Scientist: The target is the PWI domain of Schizosaccharomyces pombe protein C825.05c: STKFPASYDTKVDMKKVNIEVLKPWIATRLNELIGFEDEVVINFVYGMLEEAVEASKTSDSQNESTLDPRKVQLNLTGFLESNATAFTEELWSLIISASQNQYGIPEKFILE

The starting antibody Fv has heavy (HC) and light (LC) chains, each numbered sequentially: VH: QITLKESGPTLVKPTQTLTLTCTVSGFSLTSYYMHWIRQPPGKALEWLGVIFKNGVANYNAAFMSRLTITKDNSKNQVVLTMNNMDPVDTATYYCARALKIGPAFDYWGQGTLVTVSS VL: DIQMTQSPSSLSASVGDRVTITCKASQDILDVLAWYQQKPGKAPKLLIYDASKLQTGVPDRFSGSGYGTDFTFTISSLQPEDIATYFCQQYTITSVTFGQGTKLEIK

Structure prediction before any mutation:
């Protein structure tokens, strides 16, 4: 069985996350990991985030996440191979951070 | 009422290009992922590819050199083009929709049998 | 690609019997597995998604279970209209793969 980072146990209300702010980072980071711009992989990640936000609007679940980082990582393995773990951990960390403030923006993205 | 219907030629000669059209109703192509899947007689289903809500397409690696999927949202049509057909490509071809990018397919067309022979 | 190995390849059962079909994935796919029914000359019909969730409009005699690599599909009390071929499908990777199918017949 697959072992996953402990952070994947953190539950996130995706309504609180501004995924539009994440998209440029996603595109840049995927380009770095793959070595070129792969529109398919970029839009695959965008799609998973978009459907998770939309689902959270109808679920009204305080203790259920509509995005499962384990499934994100598993789905990305076909594109990123060994890099799927690093990317998914980084993305999930950003998502957690974004969910913890009123702006829906990861702290890392906020300039001084 | 949700419907998907495949149309196009039922007989194609080897080396020719197959073009199939999936016409949909009851939902918007901007809201769903559209897939092509085929089933050779007596064999398992084979996934061919997907066209995303925004028009980006992804293909099964085994077919990507000769496969193109496009769509026209205003005409409710998804088009499969497959070059250099061979008798092993004889199959029933289905279009199917998925709400999610990791797809379980909730609605399928009835399928169209395409025979490739001289 | 993730290989899906389905068993048995065919089976014969009586009306009212409990029927069980299994699917094994060549690698861990969590719960990202669907089950379909396909009658001769017809398109597949989705029965179960995410390993155990019943699709809307599907009778509750159909059920699924499993996680990781081993999955089970069950018909609790076989009905005459359940004659069909049943397929599993994994969808954790963009390269979708299907099991070879199990042909179910009524004795």
């Amino acid at each position: 069985s697959t072992k996953f980072p402990a952070s994947y146990d953190t539950k996130v209300d995706m309504k609180k996350v501004n995924i539009e702010v994440l998209k440029p980072w996603i595109a840049t980071r995927l380009n770095e990991l793959i070595g070129f711009e792969d529109e398919v992989v970029i839009n695959f990640v965008y799609g998973m985030l978009e459907e998770a936000v939309e689902a959270s609007k109808t679920s009204d679940s305080q203790n259920e996440s509509t995005l499962d980082p384990r499934k994100v990582q598993l789905n990305l393995t076909g594109f990123l191979e060994s890099n799927a773990t690093a990317f998914t951990e980084e993305l999930w960390s950003l998502i957690i951070s974004a969910s913890q403030n009123q702006y829906g923006i990861p702290e890392k993205f906020i300039l001084e | 009422q949700i419907t998907l219907k495949e149309s196009g030629p039922t007989l194609v000669k080897p080396t020719q290009t197959l073009t199939l059209t999936c016409t949909v109703s009851g939902f918007s192509l901007t809201s769903y992922y559209m897939h092509w899947i085929r089933q050779p007689p007596g064999k398992a289903l084979e996934w061919l590819g997907v066209i995303f809500k925004n028009g980006v397409a992804n293909y099964n690696a085994a077919f990507m050199s000769r496969l193109t999927i496009t769509k026209d949202n205003s005409k409710n049509q998804v088009v499969l083009t497959m070059n250099n057909m061979d008798p092993v490509d004889t199959a029933t071809y289905y279009c199917a929709r998925a709400l999610k990018i990791g797809p379980a397919f909730d609605y399928w067309g009835q399928g169209t049998l395409v025979t490739v022979s001289s | 690609d993730i290989q899906m190995t389905q068993s048995p390849s065919s089976l014969s059962a009586s009306v009212g019997d409990r029927v069980t079909i299994t699917c094994k994935a060549s690698q861990d796919i969590l719960d990202v597995l669907a089950w379909y029914q396909q009658k001769p000359g017809k398109a597949p019909k989705l029965l179960i998604y995410d390993a155990s969730k019943l699709q809307t409009g599907v009778p509750d005699r159909f059920s699924g279970s499993g996680y990781g690599t081993d999955f089970t599909f069950t018909i609790s009390s076989l009905q005459p209209e359940d004659i069909a071929t049943y397929f599993c499908q994994q969808y954790t990777i963009t390269s979708v793969t299907f099991g070879q199918g199990t042909k179910l017949e009524i004795k």

None of these binders has been made or assayed; all structures and binding effects are predictions.

What comes of HC K100L in CDR-H3 with LC T92G in CDR-L3?

Colleague: Predicted binding is unchanged. HC Leu100 rests against target Glu51 as lysine does, suggesting that the positive charge is dispensable. LC Gly92 has no side chain to lay against target Leu74, though LC Ile93 takes up that contact while losing its backbone hydrogen bond to target Asn75. The starting design remains the parent, which only a better variant replaces.

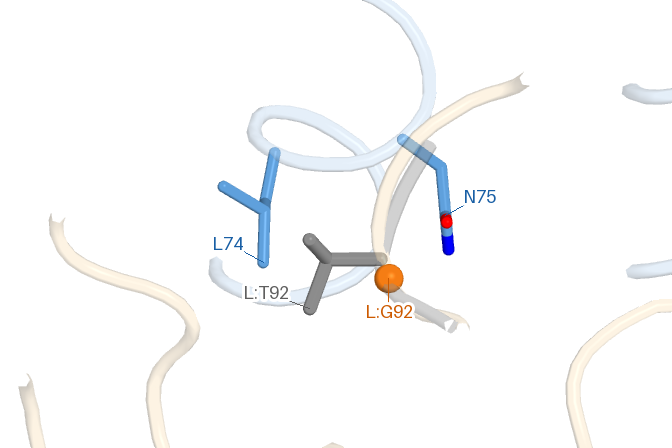
LC T92G beside target Leu74 and Asn75, with the old side chain gray, the new residue orange and the target blue. These views use one predicted model apiece and draw its polar contacts as dashes; the text follows the consensus of the predictions, so the two can differ.

Scientist: And HC F52Q and K100H with LC D50Y?

Colleague: That variant underperforms in silico. In CDR-H2, HC Phe52 covers target Asn43 and Phe44, whereas glutamine keeps only Phe44. HC His100 hydrogen-bonds to target Glu51 and LC Tyr50 meets target Lys71, but these additions may not repay the loss of the phenyl ring.

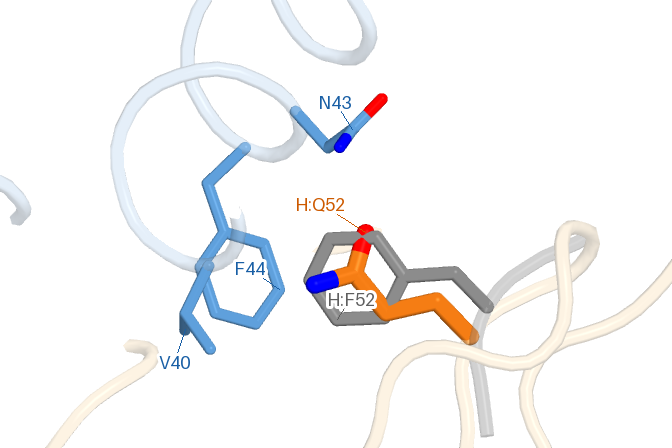
HC F52Q with target Val40, Asn43 and Phe44.

Scientist: What about HC K100Y with LC D28Q and T92Y?

Colleague: Predicted binding is reduced, although HC Tyr100 reaches target Phe44, Met48 and Asn75. In CDR-L1, replacing LC Asp28 removes hydrogen bonds to target Thr2. LC Tyr92 contacts target Leu74 and Asn75, but neighboring LC Ile93 loses its backbone bond. Those polar losses may outweigh the added packing.

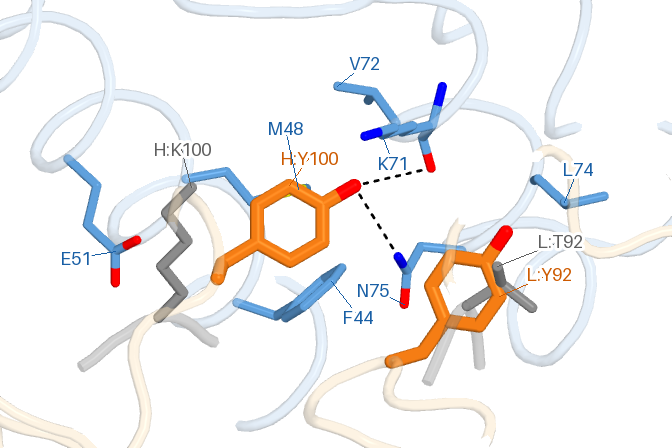
HC K100Y and LC T92Y among target Phe44, Met48, Glu51, Leu74 and Asn75.

Scientist: How do LC V32E and T94S fare?

Colleague: They are predicted to boost binding, and this variant becomes the parent. LC Glu32 keeps valine's contact with target Lys71 and adds a hydrogen bond to target Asn75, while LC Ser94 gives up threonine's contact with target Phe79. A carboxylate plausibly suits a site between a lysine and an amide, though neither change is tried alone.

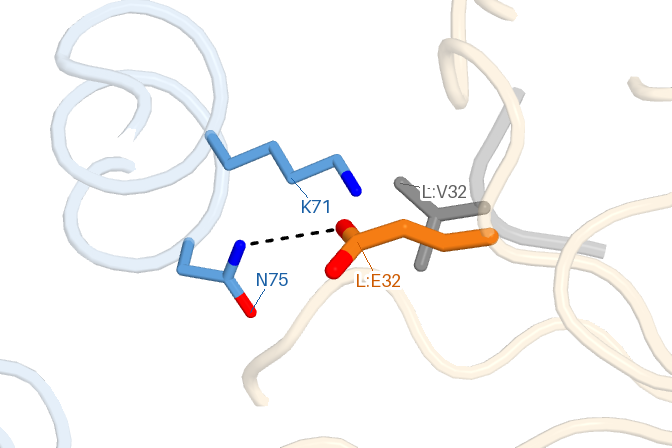
LC V32E beside target Lys71 and Asn75.

Scientist: What does HC A57L do?

Colleague: It is predicted to be tolerated, with no gain, so the parent stays. Alanine and leucine both merely graze target Val40, so the extra bulk at this CDR-H2 position seems to have little to engage.

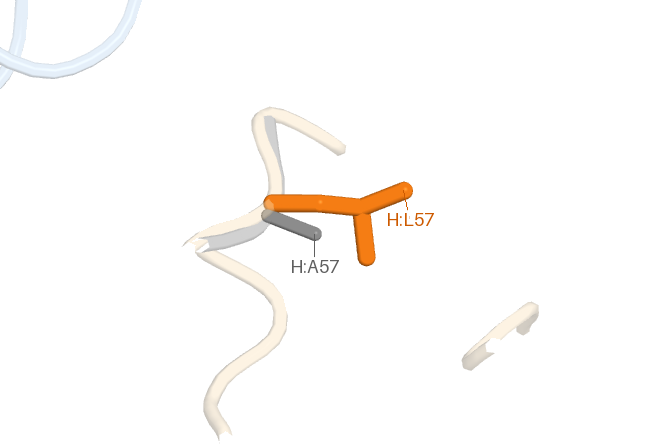
HC A57L, with no target residue near enough to show.

Scientist: And HC M34V, K100L and G102V together?

Colleague: Predicted binding is unchanged, and none is kept. Unlike glycine, HC Val102 reaches target Phe44, Met48 and Asn75, but HC Phe52 loses Phe44, perhaps an even trade. HC Leu100 still meets target Glu51, and HC position 34 makes no lasting contact either way.

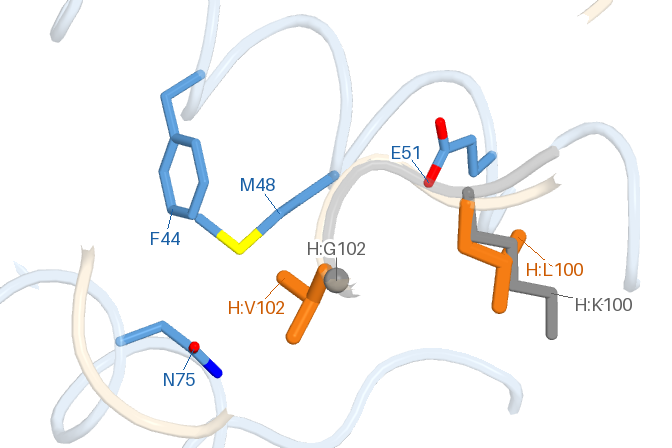
HC G102V and K100L with target Phe44, Met48, Glu51 and Asn75.

Scientist: What about HC V56L and K100N with LC D31Q?

Colleague: This is a poorer predicted binder. Neutral glutamine cannot keep LC Asp31's salt bridge to target Lys71. LC Glu32 takes over that pairing but loses its hydrogen bond to target Asn75, a possible cause. Meanwhile, HC Leu56 trades target Val40 for Asn43, and HC Asn100 stays against target Glu51.

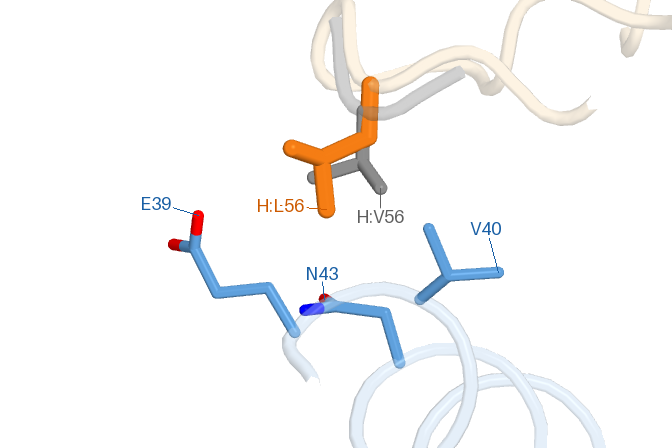
HC V56L near target Glu39, Val40 and Asn43.

Scientist: Suppose the changes are HC M34V, N58H and K100L?

Colleague: They are predicted to diminish binding. HC His58 keeps asparagine's contact with target Val40 and adds target Phe79, while the other changed positions behave as before. HC Phe52 lets go of target Phe44, but that also happens in tolerated variants, so the contacts leave the decline unexplained.

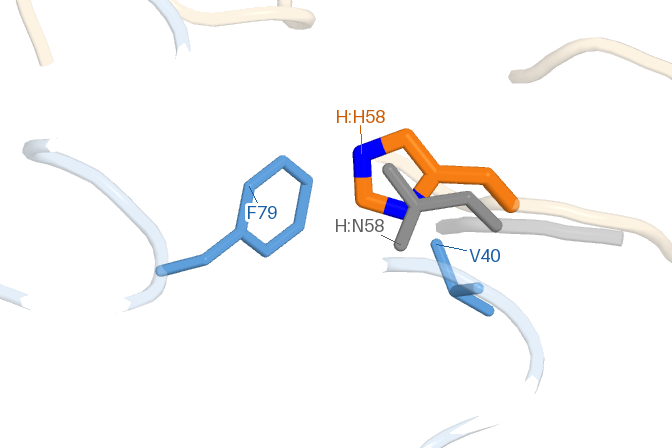
HC N58H with target Val40 and Phe79.

Scientist: How about HC L99R and K100P?

Colleague: The pair is predicted to be damaging. HC Arg99 finds no stable partner, and HC Pro100 only brushes target Glu51. HC Ile101 loses both its contact with target Phe44 and its backbone hydrogen bond to Glu51. Proline's constrained backbone may distort CDR-H3.

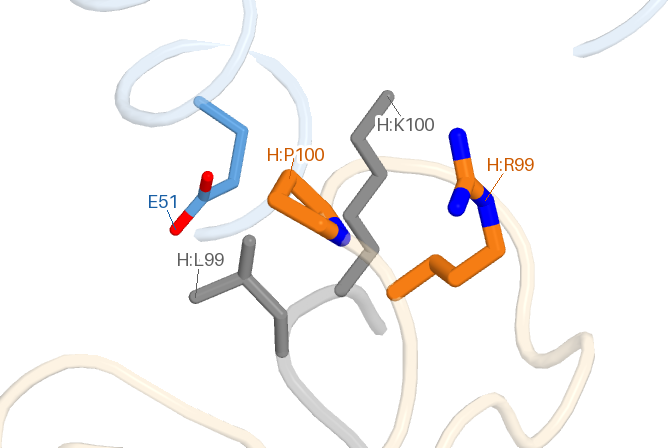
HC K100P and L99R near target Glu51.

Scientist: And HC Y33L alone, in CDR-H1?

Colleague: Predicted binding is reduced. HC Tyr33 only skims target Gly47 and Glu51, yet with leucine there, HC Phe52 comes away from target Asn43 and Phe44. The tyrosine ring may help position the neighboring loop.

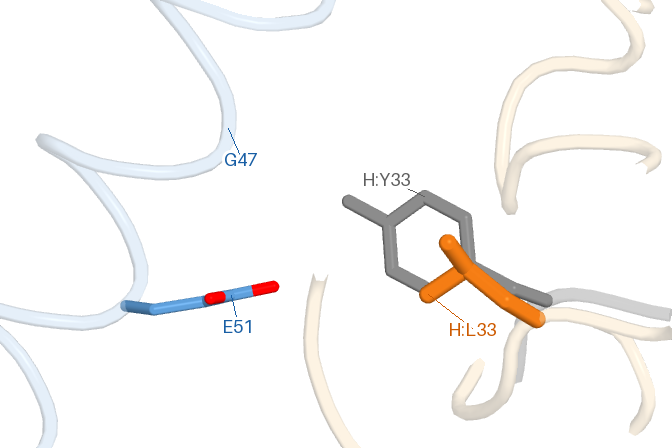
HC Y33L near target Gly47 and Glu51.

Scientist: What happens with LC L30W, T92I and I93Y?

Colleague: Predicted binding is sharply reduced. LC Trp30 keeps leucine's contacts with target Arg70, Lys71 and Leu74 and adds target Phe4. LC Ile92 leaves Leu74 as LC Tyr93 moves onto it. Across the interface, HC Ile101 loses its packing and backbone bond with target Glu51, so the bulkier light chain may shift how the whole Fv sits.

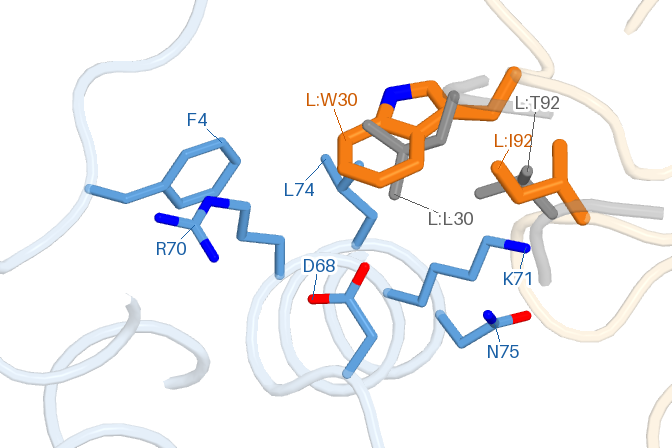
LC L30W and T92I with target Phe4, Arg70, Lys71, Leu74 and Asn75.

Scientist: And HC K100L with I101V?

Colleague: It is probably a poorer predicted binder. HC Leu100 stays against target Glu51. The shorter HC Val101 contacts target Phe44, Gly47 and Met48 and keeps the backbone bond to Glu51, but no longer packs against it. The contacts offer no clear cause.

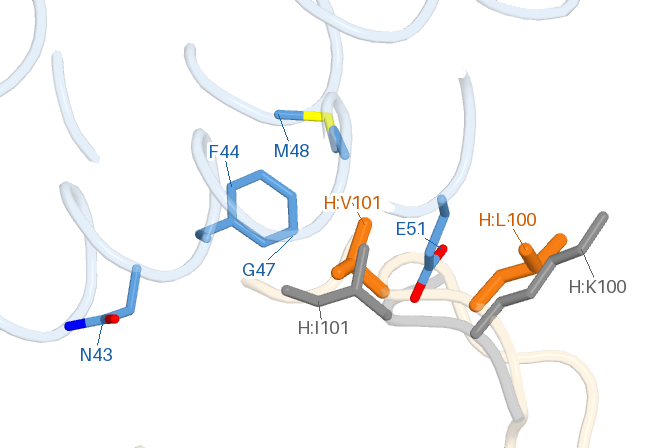
HC I101V and K100L with target Phe44, Gly47, Met48 and Glu51.

Scientist: What about combining HC N58H, K100L and G102V?

Colleague: This variant slightly outperforms the parent in silico and replaces it. HC His58 spans target Val40 and Phe79, HC Val102 adds packing on target Phe44 and Asn75, and HC Leu100 retains target Glu51. The histidine and valine may work together, since neither helps in its earlier combination, though those variants also carry HC M34V.

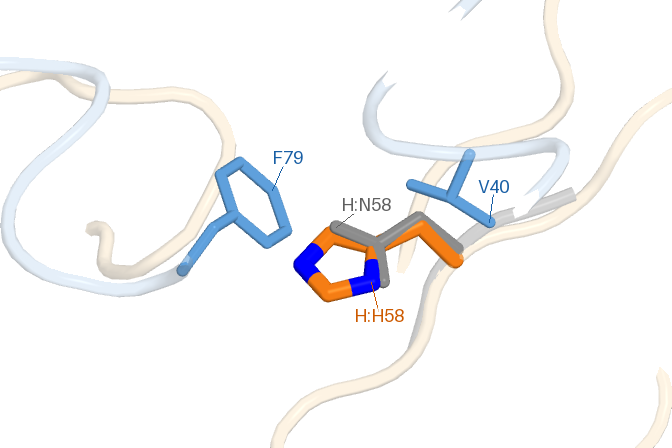
HC N58H beside target Val40 and Phe79.

Scientist: What do HC M34V and L99V do on that parent?

Colleague: They leave predicted binding unchanged and are not retained. HC Val34 stays off the target, and HC Val99, like leucine, only grazes target Glu51, which fits a minor role for both here.

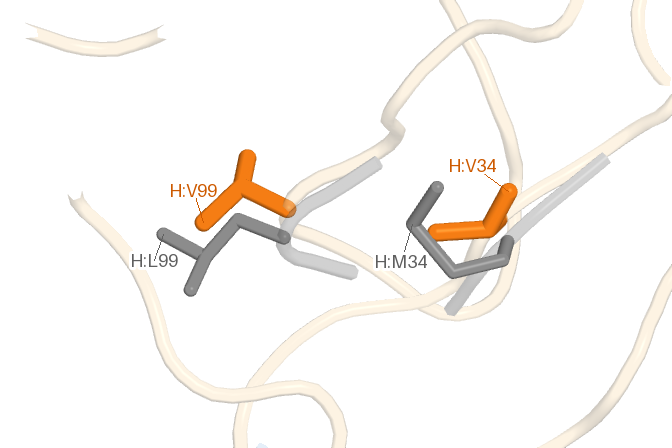
HC L99V and M34V, with no target residue close enough to draw.

Scientist: And LC D28F with E32Y?

Colleague: That variant underperforms in silico. LC Phe28 cannot make aspartate's hydrogen bond to target Thr2, and LC Leu30 loses target Phe4 and Arg70. LC Tyr32 preserves the contacts with target Lys71 and Asn75, but without a charge. Removing acids beside this basic patch may contribute.

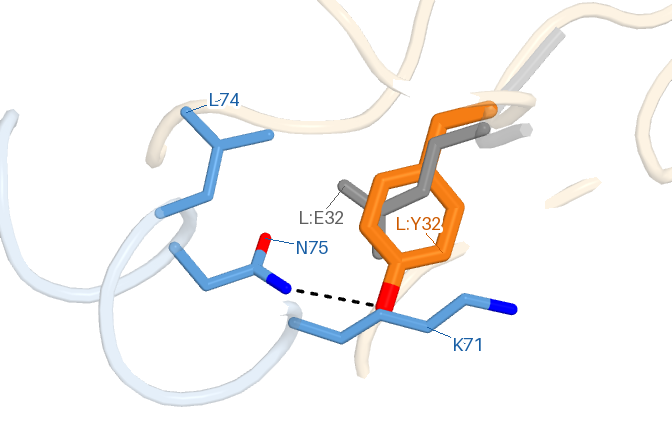
LC E32Y with target Lys71, Leu74 and Asn75.

Scientist: How does HC I101H fare?

Colleague: Predicted binding is slightly improved, making this the parent. HC His101 keeps isoleucine's packing on target Met48 and Glu51 and the backbone bond to Glu51, while its ring adds a hydrogen bond to that glutamate, the likely benefit. It leaves target Phe44, which HC Phe52 and Leu100 now cover.

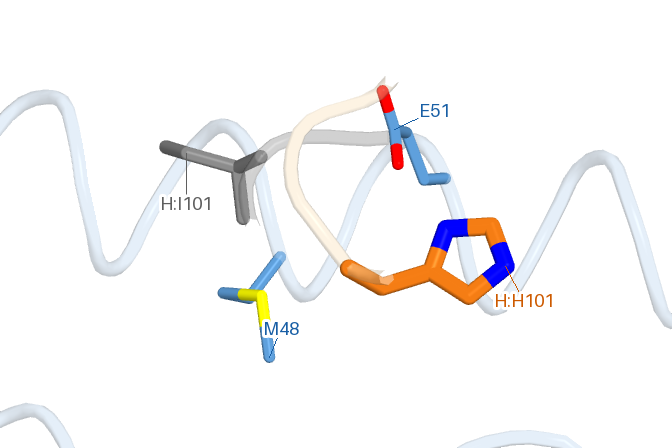
HC I101H with target Met48 and Glu51, the old binder overlaid on the new pose.

Scientist: What about HC N54Q and L100Y with LC S94W?

Colleague: Together they are predicted to diminish binding. The longer HC Gln54 loses asparagine's hydrogen bond to target Asn43. HC Tyr100 lies against target Glu51, abandoning leucine's place on target Phe44, Gly47 and Met48. LC Trp94 bonds to the backbone of target Leu74 but leaves target Phe79. Any of these losses could matter.

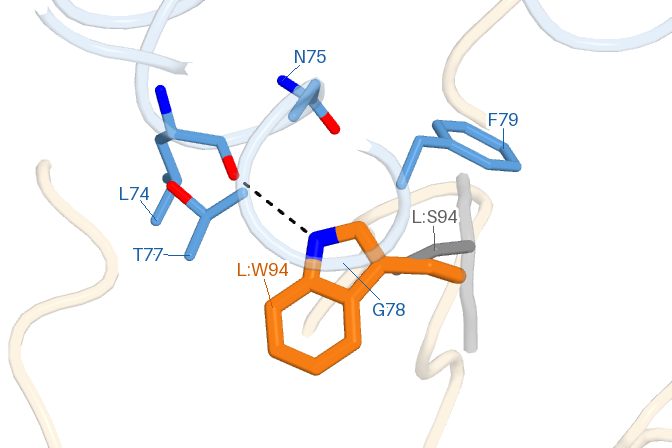
LC S94W among target Leu74, Asn75, Gly78 and Phe79.

Scientist: And HC H101V with LC E32I?

Colleague: This is a poorer predicted binder. Both new side chains still pack against the target, but neither can hydrogen-bond. Losing the side-chain bonds from HC His101 to target Glu51 and from LC Glu32 to target Asn75 is a plausible cause.

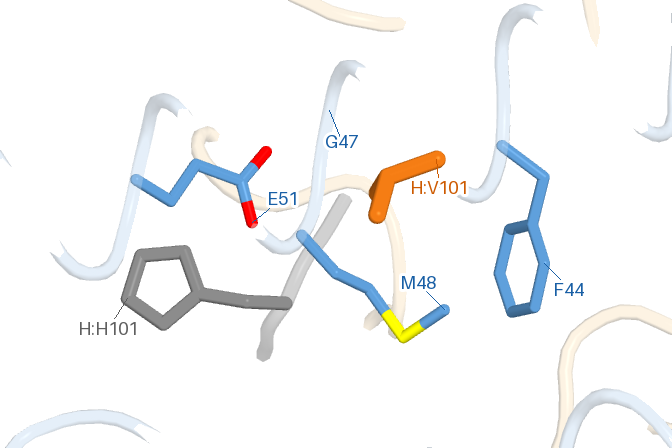
HC H101V with target Phe44, Gly47, Met48 and Glu51, the old binder overlaid on the new pose.

Scientist: What comes of HC L100Y with LC D50F?

Colleague: They are predicted to be severely damaging. HC Tyr100 keeps target Phe44 and Met48 and trades target Gly47 for Asn75, while HC His101 loses Met48. LC Phe50, like aspartate, hardly reaches target Lys71. Crowding or lost charge could contribute, but these modest shifts do not explain so large a drop.

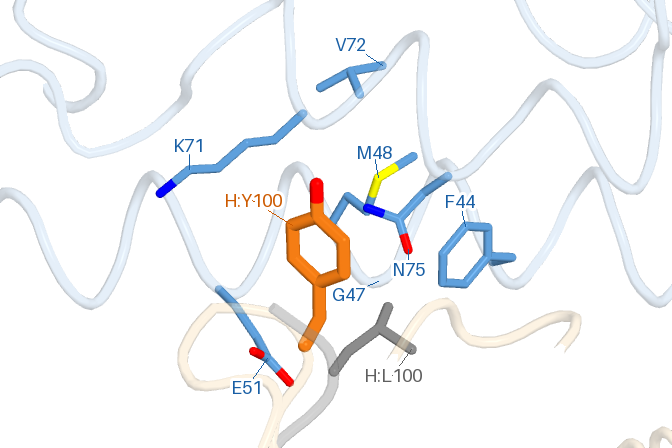
HC L100Y among target Phe44, Gly47, Met48, Glu51 and Asn75.

Scientist: Which design is best overall?

Colleague: The one carrying HC N58H, K100L, I101H and G102V with LC V32E and T94S. It is a far better predicted binder than the start, with a confidently modelled interface: VH: QITLKESGPTLVKPTQTLTLTCTVSGFSLTSYYMHWIRQPPGKALEWLGVIFKNGVAHYNAAFMSRLTITKDNSKNQVVLTMNNMDPVDTATYYCARALLHVPAFDYWGQGTLVTVSS VL: DIQMTQSPSSLSASVGDRVTITCKASQDILDELAWYQQKPGKAPKLLIYDASKLQTGVPDRFSGSGYGTDFTFTISSLQPEDIATYFCQQYTISSVTFGQGTKLEIK

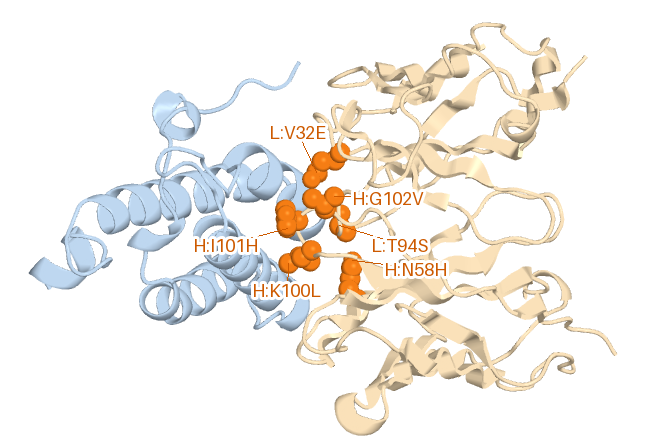
The final complex, with the target pale blue, the binder pale orange and changed side chains as orange spheres.

Scientist: So what does this target want from a binder?

Colleague: The predictions favor hydrophobic cover for its helices, bordered by specific polar bonds. In CDR-H2, that means aromatic HC Phe52 on target Asn43 and Phe44, compact HC Val56 on target Val40, HC His58 reaching target Phe79, and the short amide of HC Asn54 bonding to Asn43, with HC Tyr33 apparently in support. In CDR-H3, they favor aliphatic HC Leu100 over target Phe44 and Met48, with the loop's backbone and HC His101 hydrogen-bonding to target Glu51.

In CDR-L1 they favor acids: LC Asp28 for target Thr2, LC Asp31 for target Lys71 and LC Glu32 for target Asn75. Small or medium side chains at LC 30 and 92 to 94 cover target Leu74 through Phe79.

The predictions argue against removing those acids, adding large aromatics to the light chain loops, or placing tyrosine or proline at HC 100, though each warning rests on combined changes. Extra packing tends not to help predicted binding when existing hydrogen bonds are lost along the way.